# Tuning a nanobody against a bacterial ABM domain-containing protein

The surface this nanobody covers on its target, a bacterial ABM domain-containing protein, is part helix and part strand, with aromatic side chains lying among acidic and basic ones. Every structure and binding effect described here is computed, and none is measured.

Target sequence: MFLVIWKFEINEKLQKEFEELYGQNGKWVKLFKNDNSYIKTELIKDISQPNIYVTIDHWKSKSIYEKFLKESKVQFEIIDQEGEGLTKSEIKIGWFETLENI

Starting nanobody: QVQLVESGGGLVQPGGSLRLSCAASGFTFSNRDMGWFRQDPGKEREFVAALEASNGNTAYADSVKGRFTISRDNAKNTLYLQMNNPKPEDTAVYYCARLLAFATGWSEEFFDYWGQGTQVTVSS

Residues are numbered sequentially along each chain, without an antibody numbering scheme. Each mutant makes a swap in one of the nanobody's binding loops (CDR1, CDR2 or CDR3) and is compared with its parent, the incumbent, meaning the best design so far.

1. What's the predicted effect of p.Arg98Tyr on binding? Negative. Arg98 in CDR3 forms a salt bridge with the target's Asp80. Uncharged tyrosine cannot replace that pairing, which may explain the loss, though the mutant has no reliable bound structure to inspect.

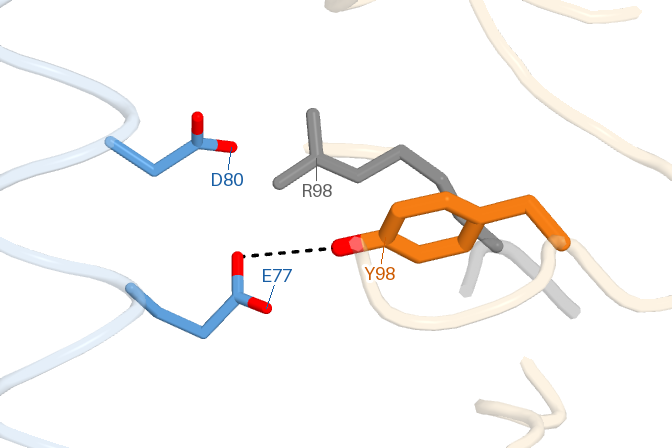
The p.Arg98Tyr swap near target Glu77 and Asp80, with the old side chain gray, the new one orange and target residues blue. These views use one predicted model apiece and draw its polar contacts as dashes; only those that persist from model to model count as bonds in the text.

2. What's the binding verdict on p.Thr28Asp? Unfavorable: much weaker predicted binding. Thr28 in CDR1 hydrogen-bonds to Glu84 in a target loop. The mutant's placement is uncertain, but aspartate plausibly trades that bond for repulsion between acids.

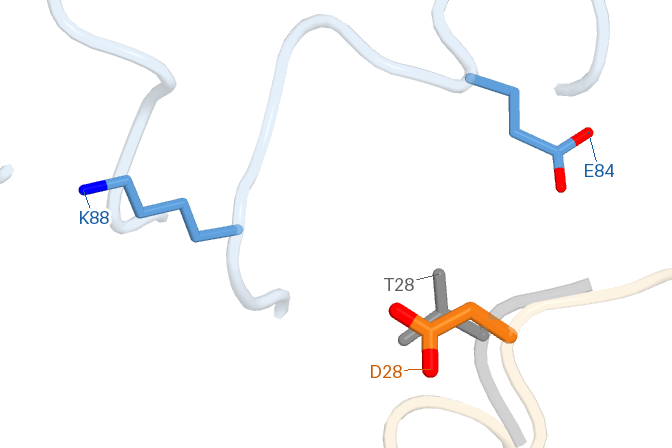
The p.Thr28Asp swap with target Glu84 and Lys88.

3. Would p.Thr28Leu bind more weakly than the incumbent, or more strongly? More weakly, by prediction. Leucine cannot hydrogen-bond to target Glu84, and no convincing complex emerges. Since a neutral replacement also suffers, threonine's hydroxyl probably matters in itself.

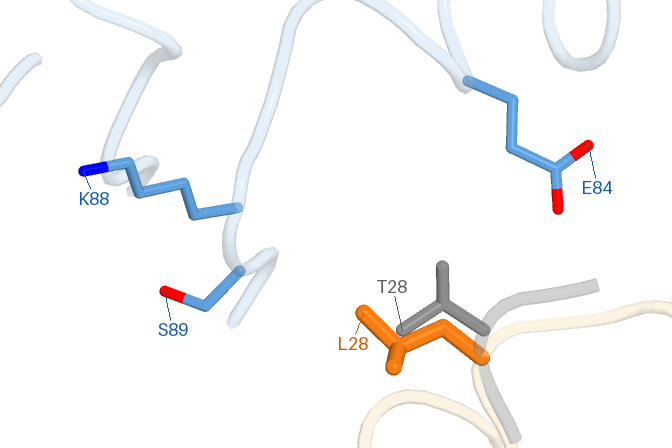
The p.Thr28Leu swap with target Glu84, Lys88 and Ser89.

4. Does p.Thr104Trp reduce the binder's hold on the target? No, the modelled hold is about the same. Thr104 in CDR3 rests against target Phe2, Tyr65 and Trp95 and hydrogen-bonds to Glu66. Tryptophan keeps only the Trp95 contact, and binder Ser54 loses its bond to the target backbone. The contacts don't explain the tie, and threonine stays.

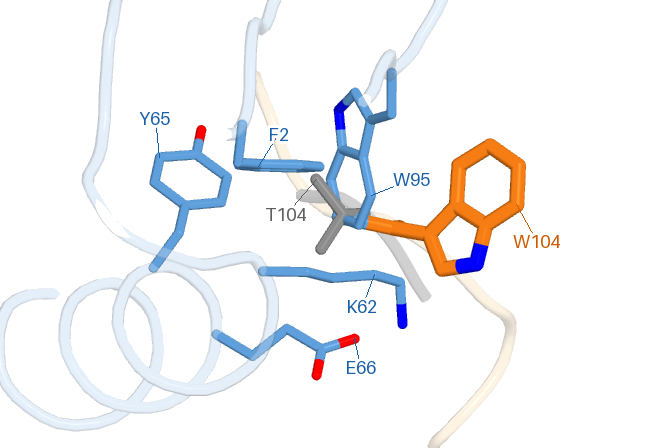
The p.Thr104Trp swap with target Phe2, Tyr65, Glu66 and Trp95.

5. Does p.Asn31Lys gain or lose affinity? Neither; predicted affinity hardly moves. Asn31 in CDR1 lies against target Ser89 and Glu90, bonding to the latter's backbone. Lysine instead hydrogen-bonds to target Glu84 and Thr87 and leans on Lys88, while binder Arg98 loses its salt bridge. Gains and losses may cancel, and the swap is dropped.

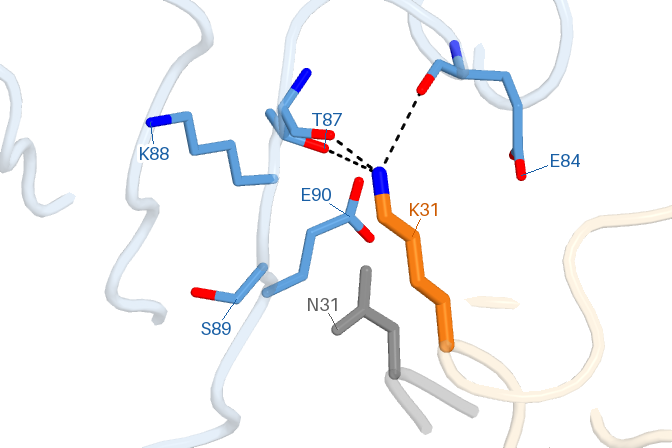
The p.Asn31Lys swap with target Glu84, Thr87, Lys88, Ser89 and Glu90.

6. How is p.Gly105Ile expected to affect binding? Negatively. Gly105 in CDR3 only grazes target Trp95, and the mutant cannot be placed with confidence, so contacts say little. Perhaps the loop needs glycine's small size or backbone freedom.

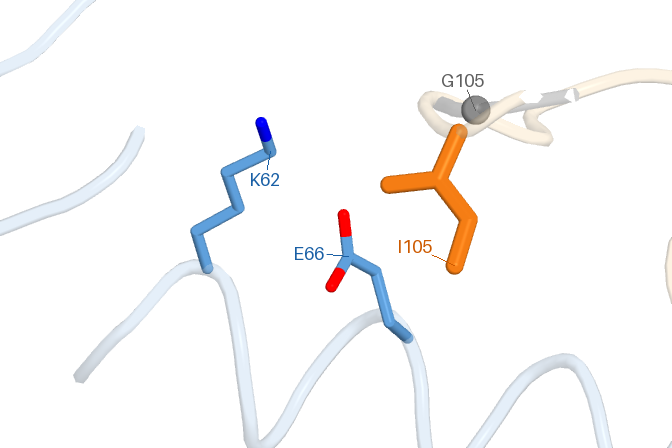
The p.Gly105Ile swap with target Lys62 and Glu66.

7. What's the verdict on p.Ala103Pro? Unfavorable: computed binding is far weaker. Ala103 in CDR3 just brushes target Leu69, Lys92 and Trp95. Proline restricts the backbone and removes its amide hydrogen, either of which could upset the loop, but no dependable structure shows which.

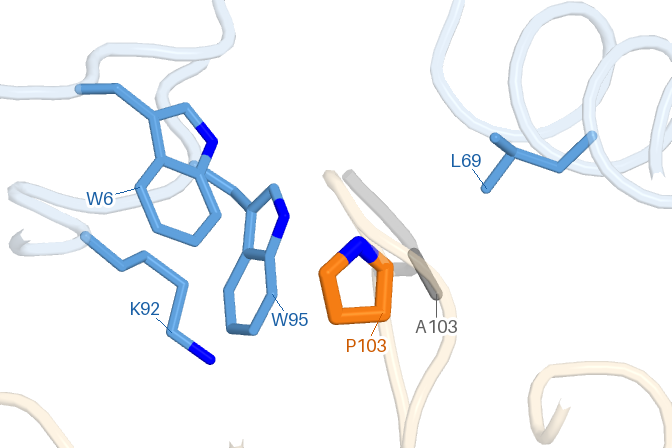
The p.Ala103Pro swap with target Trp6, Leu69, Lys92 and Trp95.

8. Would p.Arg98Met bind more weakly or more strongly? Far more weakly, the prediction says. Methionine is long and flexible like arginine but offers target Asp80 no charge, and the binding mode becomes uncertain. Together with the tyrosine result, this suggests that bulk cannot stand in for arginine's charged tip.

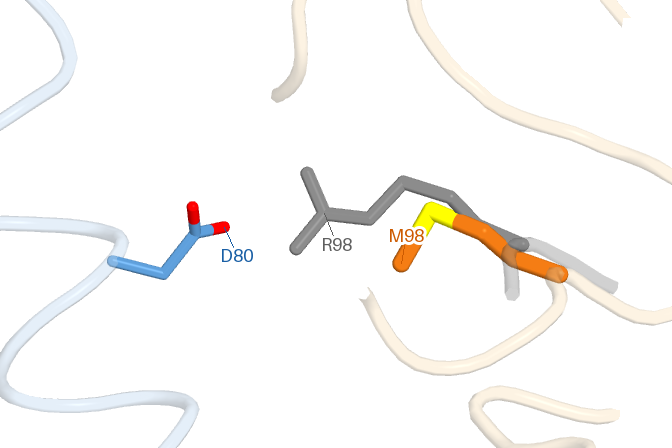
The p.Arg98Met swap with target Asp80.

9. Does p.Arg32Tyr loosen the binder's hold? Yes, the predicted hold is greatly reduced. Arg32 in CDR1 also forms a salt bridge with target Asp80. Tyrosine yields no trustworthy complex, probably because that acidic stretch of helix loses a positive partner.

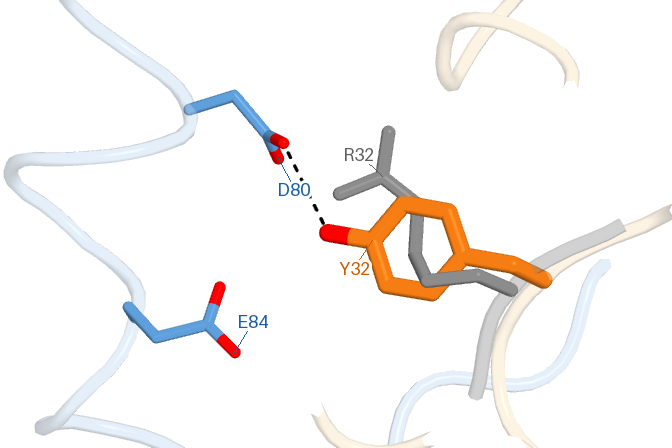
The p.Arg32Tyr swap with target Asp80 and Glu84.

10. Does p.Ser54Lys gain or lose affinity? It loses predicted affinity. Ser54 in CDR2 sits against target Ile91 and Lys92 and hydrogen-bonds to the Lys92 backbone. Lysine retains only Ile91, although binder Tyr113 picks up a bond to target Glu77. A short hydroxyl side chain seems better suited to this strand.

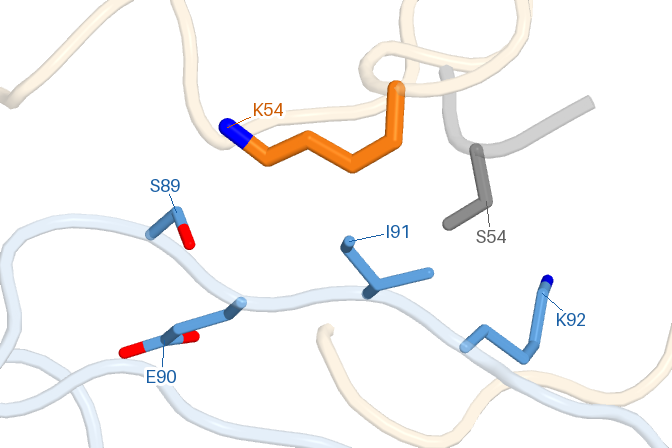
The p.Ser54Lys swap with target Ser89, Glu90, Ile91 and Lys92.

11. What's the computed effect of p.Arg32His on binding? Negative. Histidine is shorter than arginine and mostly neutral, so it is unlikely to preserve the salt bridge to target Asp80. As with tyrosine here, the bound arrangement is unresolved.

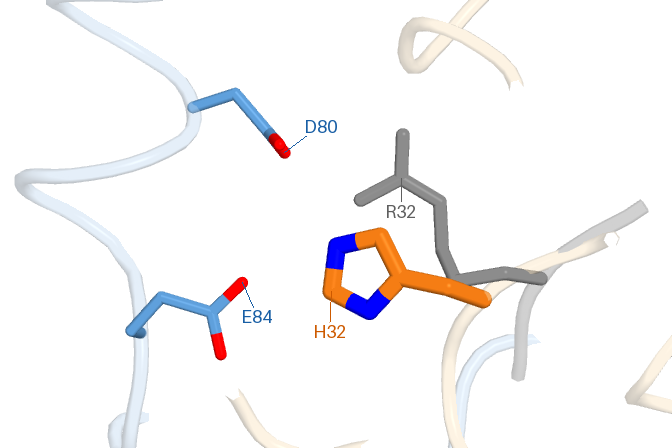
The p.Arg32His swap with target Asp80 and Glu84.

12. What's the binding verdict on p.Leu100Met? Favorable: stronger predicted binding. Leu100 in CDR3 nestles against target Lys73 and Phe76, and methionine extends that contact to Leu69. Nearby, binder Tyr113 now touches and hydrogen-bonds to target Glu77, while binder Asp112 stops pressing against it. The benefit may come from this wider settling along the helix. This mutant replaces the starting design as the incumbent.

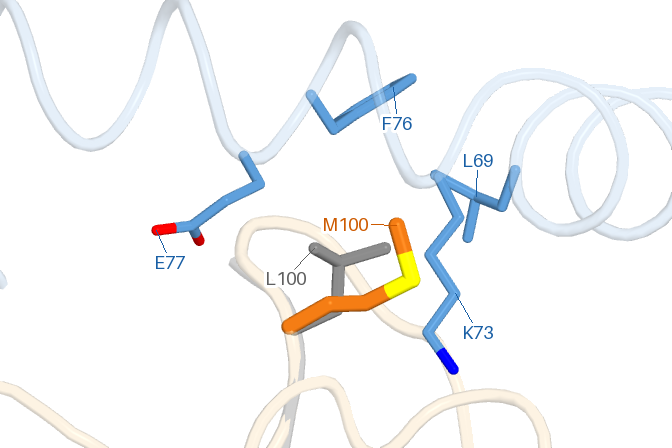
The p.Leu100Met swap with target Leu69, Lys73, Phe76 and Glu77.

13. Would p.Ala101Lys bind more weakly than the incumbent, or more strongly? More strongly, as modelled. Ala101 in CDR3 simply rests on target Asp80. Lysine keeps that contact and adds salt bridges to target Asp80 and Glu90, so its reach and charge appear well matched to these acids. The swap is carried forward alongside Met100.

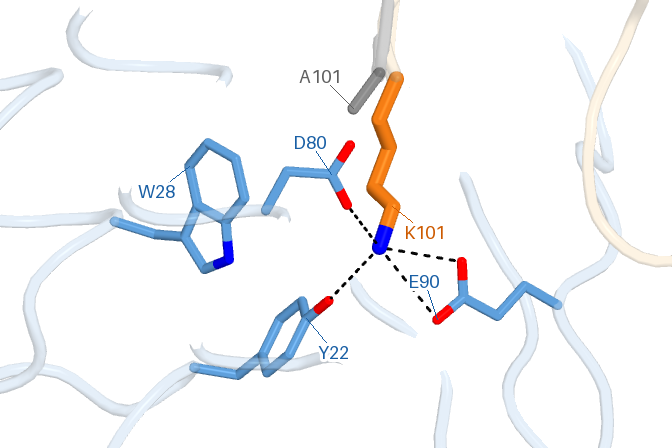
The p.Ala101Lys swap with target Tyr22, Trp28, Asp80 and Glu90.

14. Does the reversal p.Met100Leu reduce the binder's hold? No, the predicted hold is essentially unaffected. Leucine now covers target Leu69, Lys73 and Phe76, as methionine does, plus Glu77, and binder Lys101 reaches target Trp6. Methionine's earlier advantage therefore seems to depend on its neighbors. The incumbent keeps Met100.

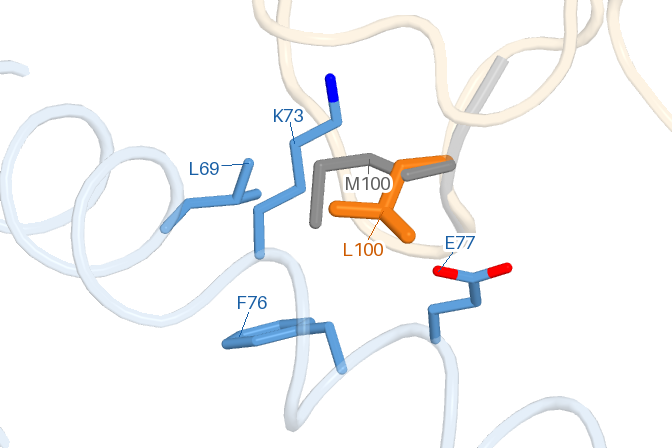
The p.Met100Leu swap with target Leu69, Lys73, Phe76 and Glu77.

15. Does p.Met100Ser gain or lose affinity? It loses a great deal of predicted affinity. Serine gives up target Leu69, Lys73 and Phe76 and finds no lasting partner. Binder Glu52 also loses its salt bridge to target Lys92, and new contacts elsewhere do not compensate. This site apparently needs a sizeable nonpolar side chain.

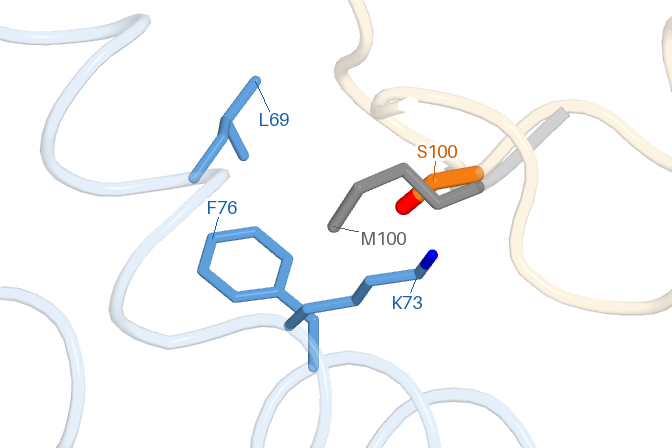
The p.Met100Ser swap with target Leu69, Lys73 and Phe76.

16. What's the expected effect of p.Lys101Tyr on binding? Negative. Tyrosine fits against target Trp6, Trp28, Asp80 and Glu90 and hydrogen-bonds to Tyr22 and Glu90, but lysine's salt bridges disappear. Charge pairing seems worth more here than broader contact, so Lys101 stays.

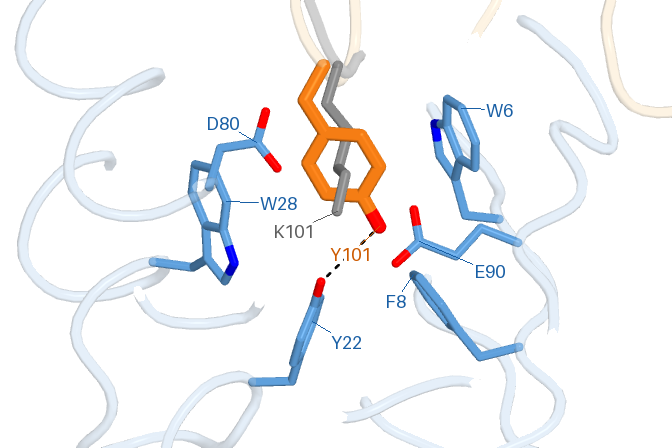
The p.Lys101Tyr swap with target Trp6, Tyr22, Trp28, Asp80 and Glu90.

17. What's the verdict on p.Asp112Ser? Favorable: computed binding is stronger. Asp112 in CDR3 holds a negative charge close to target Glu77 and Asp80. Serine hydrogen-bonds to Glu77 instead, presumably turning repulsion into attraction. Binder Lys101 and Phe102 also gain contact with target Trp6 and Phe8, respectively. This mutant becomes the incumbent.

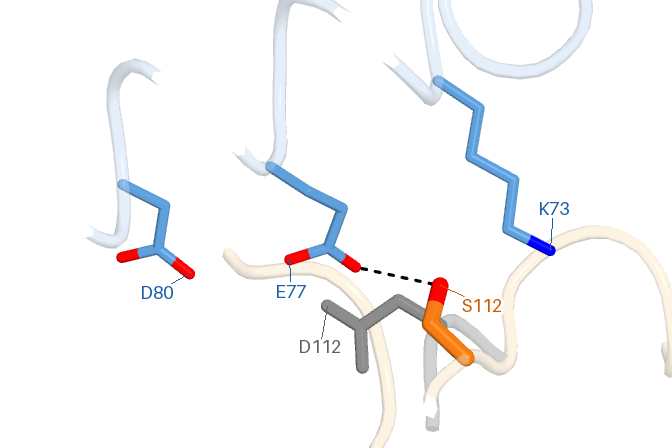
The p.Asp112Ser swap with target Lys73, Glu77 and Asp80.

18. Would p.Phe102Pro bind more weakly or more strongly? Much more weakly, by prediction. Phe102 in CDR3 sits among target Trp6, Phe8, Trp28 and Phe76. Proline keeps the backbone bond to target Tyr65 but otherwise touches only Leu69 and Phe76, and binder Ala103 loses its backbone bond to target Trp95. A vacated aromatic pocket and a disturbed loop probably both contribute.

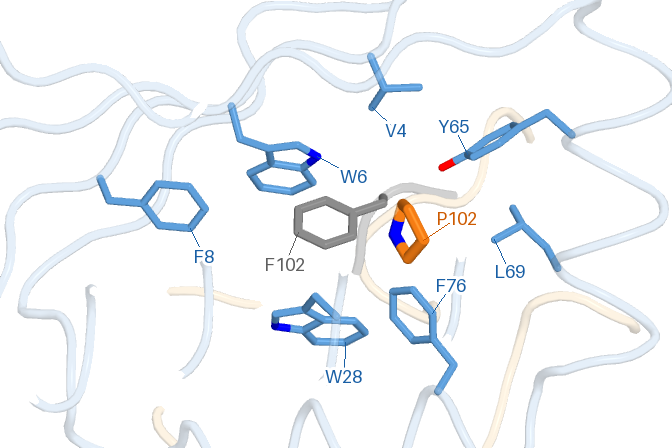
The p.Phe102Pro swap with target Trp6, Phe8, Trp28, Tyr65, Leu69 and Phe76.

The best design overall is p.Leu100Met/p.Ala101Lys/p.Asp112Ser. It is predicted to bind far better than the starting nanobody, and its interface is modelled with confidence.

Final nanobody: QVQLVESGGGLVQPGGSLRLSCAASGFTFSNRDMGWFRQDPGKEREFVAALEASNGNTAYADSVKGRFTISRDNAKNTLYLQMNNPKPEDTAVYYCARLMKFATGWSEEFFSYWGQGTQVTVSS

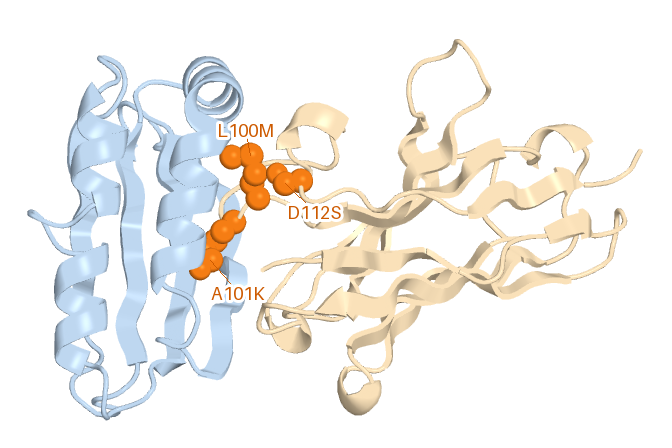
The whole final complex, with the target pale blue, the binder pale orange and the side chains that differ from the start as orange spheres.

So what does this target want from a binder? The predictions favor positive charge facing its Glu77, Asp80 and Glu90, supplied by binder Arg32, Arg98 and Lys101, with neutral, polar serine at nearby position 112. They also favor nonpolar bulk in CDR3: methionine or leucine at 100 against the target's helix, and phenylalanine at 102 in its aromatic pocket.

Around that core, small hydroxyl side chains do best at binder positions 28 and 54, while 31 and 104 each tolerate the larger residue tried. Binder Asp33 and Glu52 pair with target Lys92, and binder Glu109 and Phe110 lie against target Lys70, though no swap tests their importance. The predictions argue against removing the positive charges around target Asp80, placing acids beside the target's own, shrinking binder position 100 to serine, putting proline at 102 or 103, and replacing binder Gly105 with something as bulky as isoleucine.